Mutating a nanobody against a DUF1659 domain-containing protein

The target is a DUF1659 domain-containing protein from Clostridium tyrobutyricum: MAAVSTKVSSSLVVKVKTGVAENGDDIMKKFTVGSLVLDAQAQDILDVALGLNEVLQYPVSEIDKVDHSDVTNG

The starting nanobody, numbered sequentially like the target: QVQLVESGGGVVQPGRSLRLSCAASGSISSFYGIGWYRQAPGKQRELVASIRIISEITNYADSVKGRFTISRDNSKNTMYLQMNSLKPEDTAVYYCYAAKLPDKRKRPLSGRFYWGQGTQVTVSS

This is the structural model for those sequences.
Amino acid sequence: MAAVSTKVSSSLVVKVKTGVAENGDDIMKKFTVGSLVLDAQAQDILDVALGLNEVLQYPVSEIDKVDHSDVTNG
Amino acid sequence: QVQLVESGGGVVQPGRSLRLSCAASGSISSFYGIGWYRQAPGKQRELVASIRIISEITNYADSVKGRFTISRDNSKNTMYLQMNSLKPEDTAVYYCYAAKLPDKRKRPLSGRFYWGQGTQVTVSS
């Protein structure tokens, strides 16, 4: 029996810059915003991030679509 | 890697005008969208104006409609915010941004935002 990977959900992970360290490096934080429909397009991801820029304390630097999959014996 | 640099901020009297500029280190024609946010001390960041690069659809916050105009000059890789009839409540740091679509060849799909360092606008009452 071969293993089967089935995508079951997607999450948005947001990264924000919260400051600059004394040595000049960016201070970053990340957090998960919620679940997305599995077929969300790249443009939808950016539209969500644009909306988040008004409600988050810090502006969005990067937004990732992270897929979650079940691995089972087929 | 894209850098954005704002200029044109300053101190003005109510009713006057300012034009903000945002110069990009690369071609702005490659972005999905560009625009301006502002943030007053102790307040949340507010979208002021945005423009979609290909469709050229603009969006404005209700508080600035009819007074502010976003525009761009692709040959100079610069976008502008014309701010007319300024009010004390327009006082804020203004940030330009550019949003880039994810590289579809990479995982995870990762959208990127580039932000300027901000320029202060102060409207003294």

Every structure and outcome here is a computed prediction, with no laboratory measurement behind it.

The starting binder is the baseline, or best design so far. In its CDR3 loop, L101 packs against target A42 and L46, while F113 contacts target L46, A49, L50 and V60 and pairs backbones with S61. If it carried L101P/F113P, would predicted binding get stronger? No, it would weaken sharply, with no reliable docking. Proline cannot donate a backbone hydrogen bond, which may disrupt the pairing.

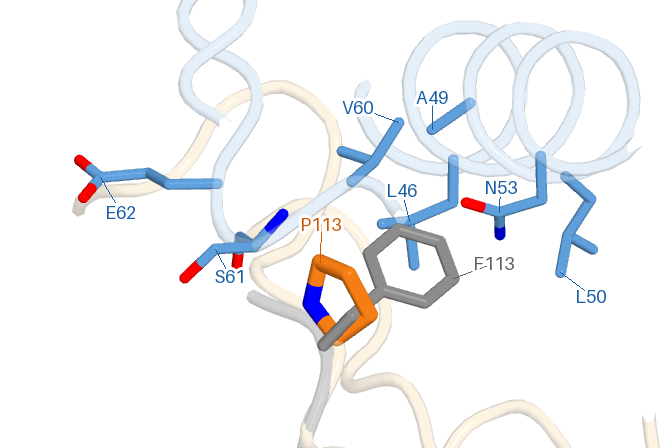
F113P overlaid on the baseline pose near target L46, L50 and S61, with the old side chain gray, the new one orange and target residues blue. Throughout, dashed lines are the polar contacts of just the one model drawn; the text follows the consensus of the predictions, so the two can differ.

Binder P108 rests on target D64, and F113 on the nonpolar patch around L50. Up, down or flat: predicted binding after P108V/F113Y? Far down, and the binder's placement is uncertain. The patch may dislike tyrosine's hydroxyl, though P108V could contribute.

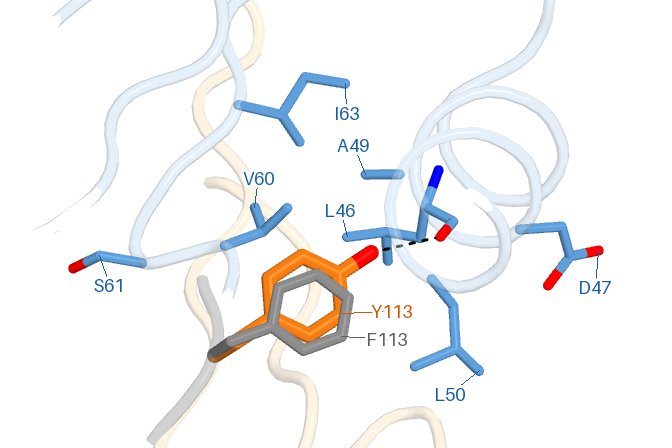
F113Y near target L46, A49 and L50.

Binder G111 hydrogen-bonds backbone to backbone with target I63, while L101 and F113 both touch L46. Would L101K/G111S/F113D strengthen the modelled grip? No, it weakens greatly, leaving no trustworthy complex. Putting charges against nonpolar surface is a likely cost.

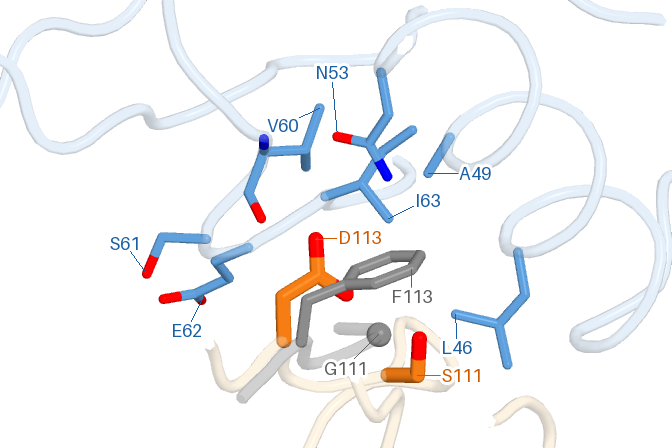
F113D and G111S overlaid on the baseline pose near target L46, S61 and I63.

Binder L109 packs against target K65 and bonds to its backbone, as G111 does to I63's. With L109T/G111A, would predicted binding get stronger? No, it would stay about the same, so the baseline stands. Both backbone bonds survive, suggesting that the pairing tolerates these side chains. Elsewhere, binder S50 gains a hydrogen bond to target E54, while Y97 loses target L50.

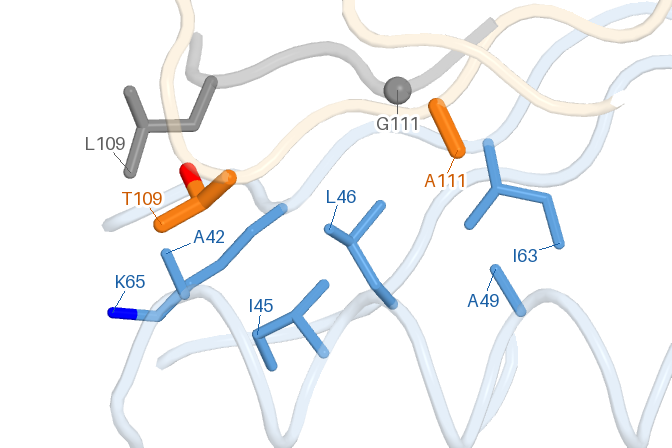
L109T and G111A near target I63 and K65.

Binder R112 forms a salt bridge with target E62, and L101 covers A42 and L46. Does computed binding go up, down or stay flat after L101G/R112G? Steeply down, with no dependable docking. Glycines remove both side chains and probably loosen the loop.

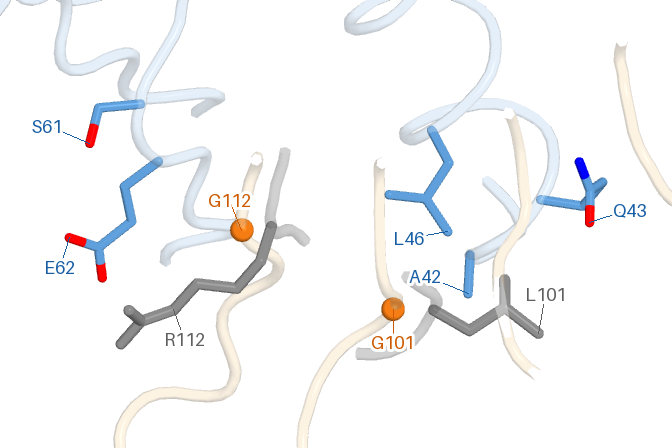
L101G and R112G near target A42, L46 and E62.

Binder Y97 leans on target L50, and P102 on A42. Would Y97A/P102A tighten the predicted hold? No, it becomes much weaker, and the model cannot place the binder with confidence. Losing the aromatic ring, the proline's stiffness or both could be responsible.

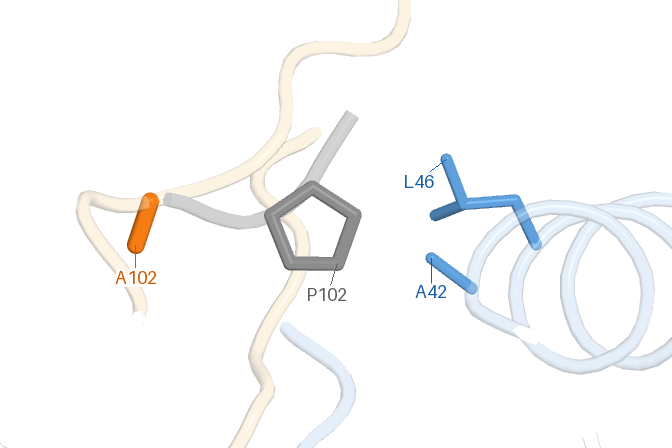
P102A near target A42 and L46.

Binder Y32, in CDR1, touches target Q43 and L46, while Y97 and F113 share L50. If the binder carried Y32G/Y97F/F113E, would modelled binding improve? No, it would fall a long way, without a credible bound structure. Glutamate on the nonpolar patch is a plausible cause, but Y32's ring disappears too.

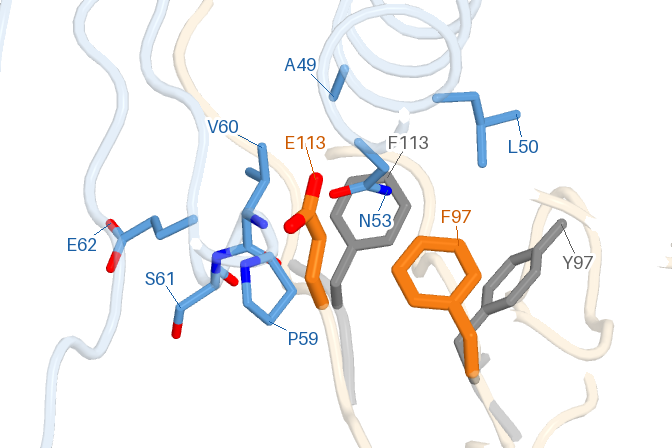
F113E and Y97F overlaid on the baseline pose near target A49, L50 and V60.

Binder L109, G111 and F113 pair with the target strand at K65, I63 and S61. Up, down or flat: expected binding after L109I/G111R/F113L? Far down, with the docking unresolved. Arginine may crowd position 111, or leucine may fill the ring's space poorly.

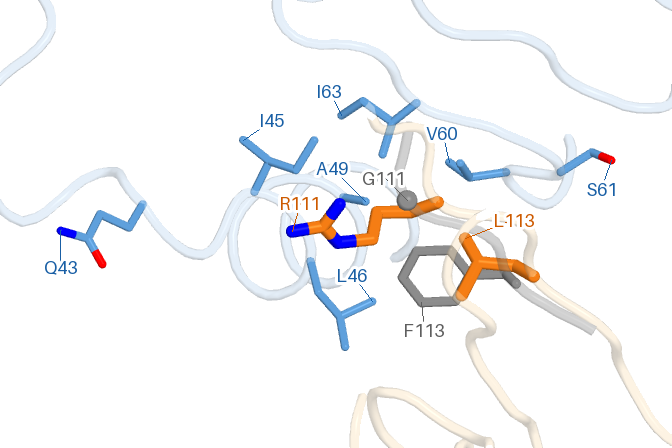
F113L and G111R near target L46, S61 and I63.

Binder Y97 contacts target L50, and G111 bonds to I63. Would Y97L/G111A strengthen the predicted grip? No, it weakens, and no reliable placement emerges. G111A was tolerated alongside L109T, so suspicion falls on Y97L, although neither mutation is tested alone.

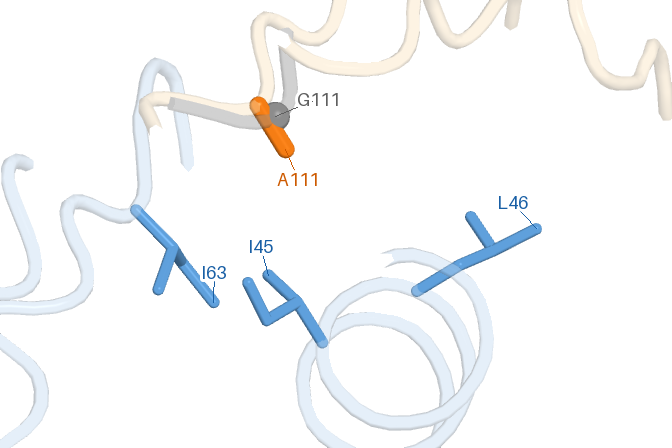
G111A near target I45, L46 and I63.

Binder K100 only grazes target L46, which L101 and F113 pack against. With K100L/L101K/F113Q, would computed binding get stronger? No, it would be far weaker, with no convincing complex. The new leucine apparently cannot make up for turning two nonpolar anchors polar.

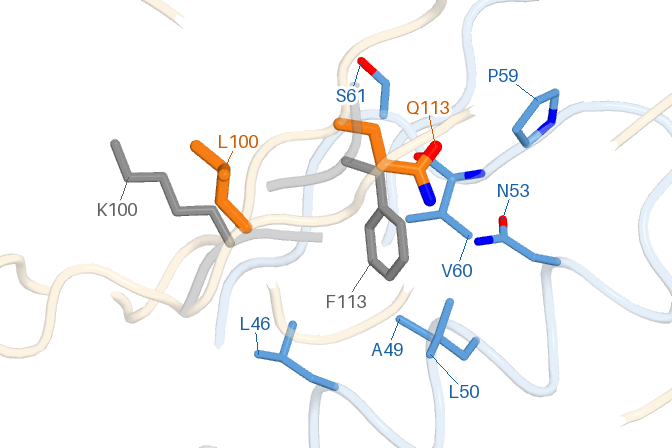
F113Q and K100L near target L46, A49 and L50.

Binder P108 and L109 lie against target D64 and K65, and F113 against the L50 patch. Which way does predicted binding move after P108L/L109E/F113Y? Sharply down, and the binding position is unclear. F113Y recurs from an earlier losing candidate, making it a suspect, though glutamate near the acidic D64 might also hurt.

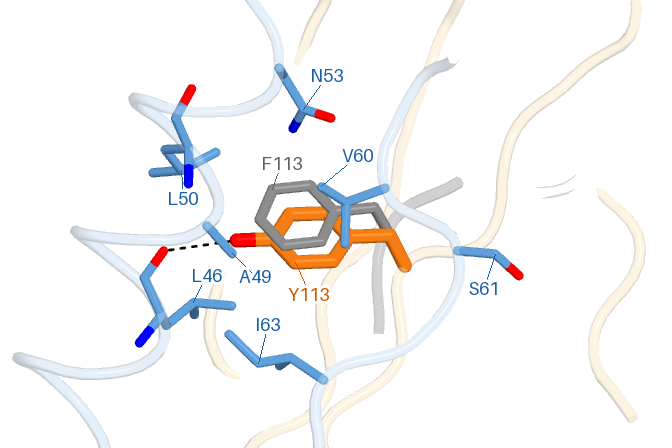
F113Y near target A49, L50 and V60.

Binder P102 touches target A42, and F113 spans the helix around L50 and the strand at S61. Would P102I/F113N firm up the modelled grip? No, it loosens greatly, and the docking is unreliable. Asparagine is probably too small and polar to replace the ring, though losing proline may also count.

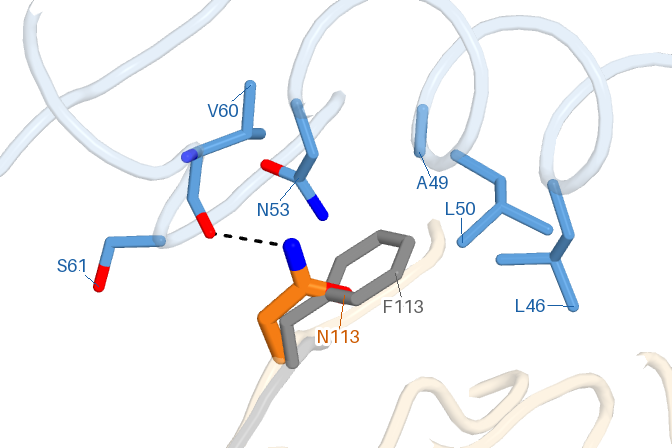
F113N near target L46, L50 and V60.

Binder P108 packs on target D64, L109 pairs with K65, and S110 hydrogen-bonds to E62 and D64. If the binder carried P108L/L109T/S110R, would predicted binding get stronger? Yes, much stronger, and this candidate becomes the baseline. R110 forms salt bridges with E62 and D64, despite lying near the target's positive K15. L108 makes no lasting contact, and T109 only brushes D64. Elsewhere, binder R52 gains target Q43. Charge matching is an appealing explanation, but the three mutations share the credit.

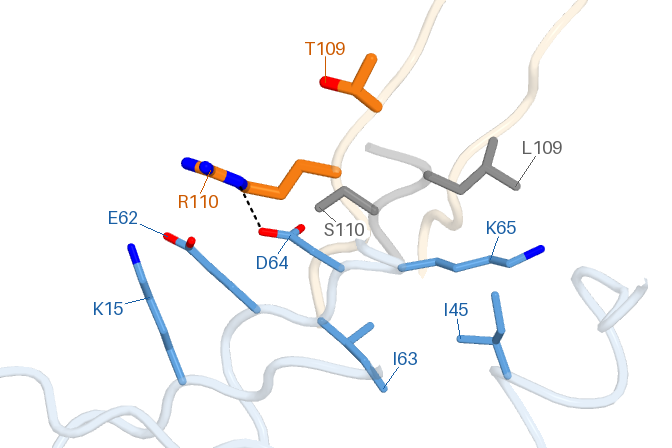
S110R and L109T near target K15, E62, D64 and K65.

In this baseline, binder Y32 contacts target A42, Q43 and L46, and L101 contacts A42 and L46. Up, down or flat: computed binding after Y32D/L101V? Up, so both mutations are carried forward. D32 scarcely reaches L46, but V101 keeps A42 and L46 and adds I45. Binder P102 gains I45 and K65, and D103 gains A42, while R110 stops packing on E62. Smaller side chains may let CDR3 settle closer to the helix.

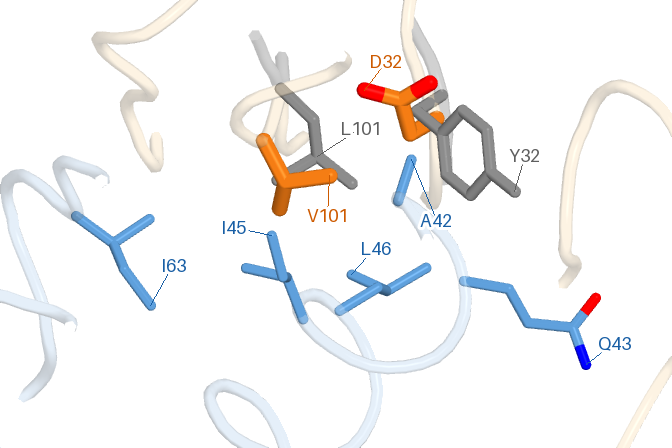
L101V and Y32D near target A42, I45 and L46.

Binder P102 now sits against target I45, I63, D64 and K65, and R110 against D64. Would P102I/R110S strengthen the expected grip? No, it weakens, and the baseline stays. I102 has no persistent contact, S110 hydrogen-bonds to D64, and binder V101 and D103 lose A42. A new salt bridge from binder R52 to target D44 does not compensate. Proline may have been seating the loop, though the lost positive charge could matter too.

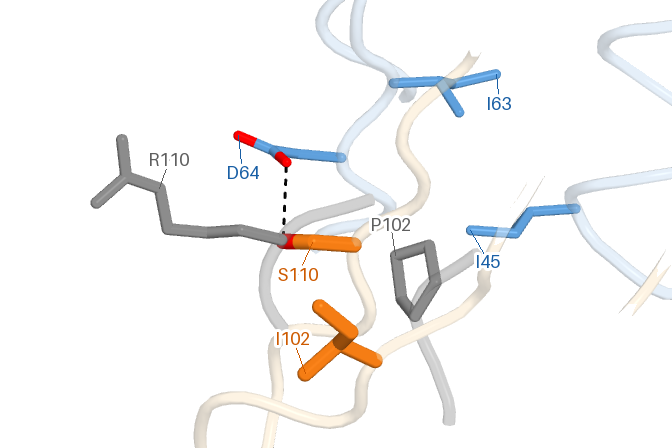
P102I and R110S near target I45, I63 and D64, with the baseline binder overlaid on the candidate's pose.

Binder R52, in CDR2, hydrogen-bonds to target Q43 and forms a salt bridge with D47, while Y97 and F113 touch L50. With R52F/Y97M/F113G, would modelled binding rise? No, it would drop steeply, with no dependable complex. Giving up a charge pair and both rings on L50 probably removes too much support.

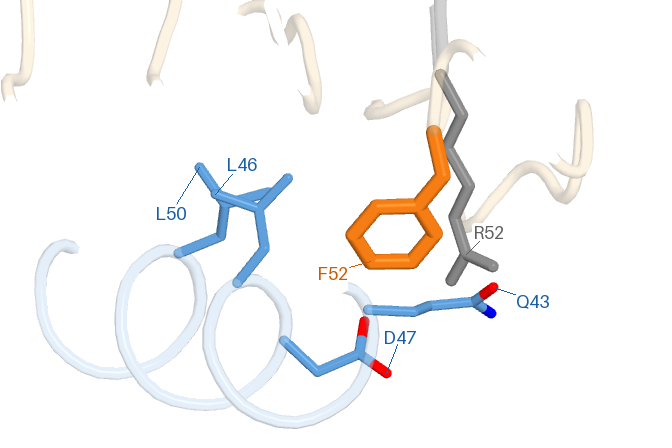
R52F near target Q43, D47 and L50.

Binder D32 lightly touches target L46, while F113 packs on A49, L50 and V60 and pairs with S61. Up, down or flat: predicted binding after D32T/F113Y? Far down. T32 packs on L46, and Y113 keeps A49, V60 and the backbone bond but loses L50. Binder Y37 also loses a hydrogen bond to target N53. These modest shifts do not fully explain so large a fall, but they fit a site that prefers a ring without a hydroxyl.

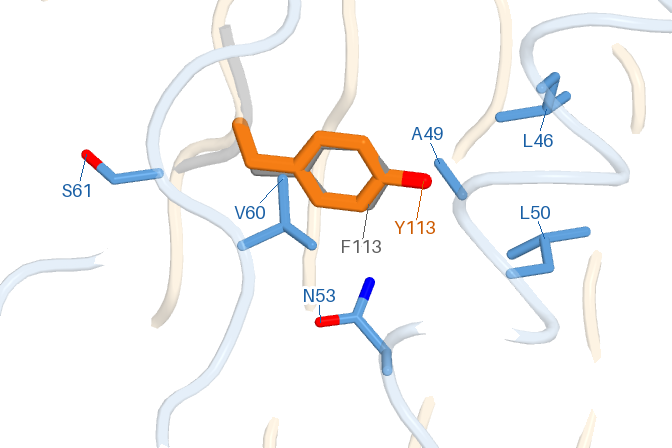
F113Y near target A49, L50, V60 and S61.

The best design carries Y32D/L101V/P108L/L109T/S110R and is predicted to bind far better than the start: QVQLVESGGGVVQPGRSLRLSCAASGSISSFDGIGWYRQAPGKQRELVASIRIISEITNYADSVKGRFTISRDNSKNTMYLQMNSLKPEDTAVYYCYAAKVPDKRKRLTRGRFYWGQGTQVTVSS

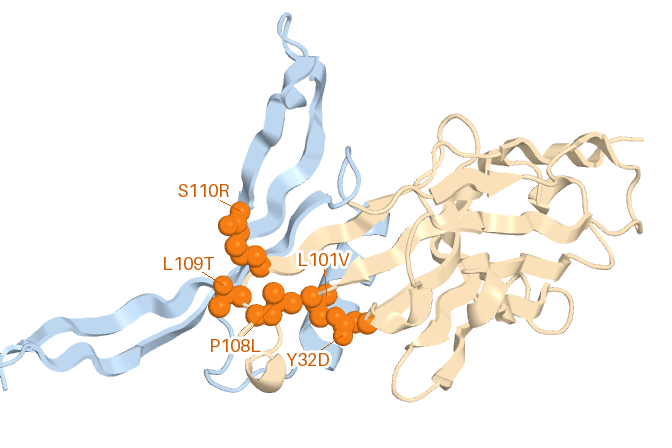
The final complex, with the target pale blue, the binder pale orange and the side chains that differ from the start as orange spheres.

The predictions favor a binder that pairs its backbone, at positions 109, 111 and 113, with target K65, I63 and S61 while covering the neighboring helix with nonpolar side chains. Phenylalanine at binder 113 suits target A49, L50 and V60. Every candidate replacing it fares far worse, although all carry other mutations too. Tyrosine at 97 supports L50, while valine at 101 and proline at 102 fit around I45.

Around this core, the predictions favor binder arginines at 52, 110 and 112, facing target D47, D64 and E62. Framework residues Y37, R45 and W115, never mutated here, hold the region around target N53 and P59. Position 109 accepts leucine or threonine, and 111 accepts glycine or, alongside T109, alanine. The changes to avoid appear to be any substitution at 113, even tyrosine, a lysine, glycine or proline at 101, and the loss of Y97 or P102.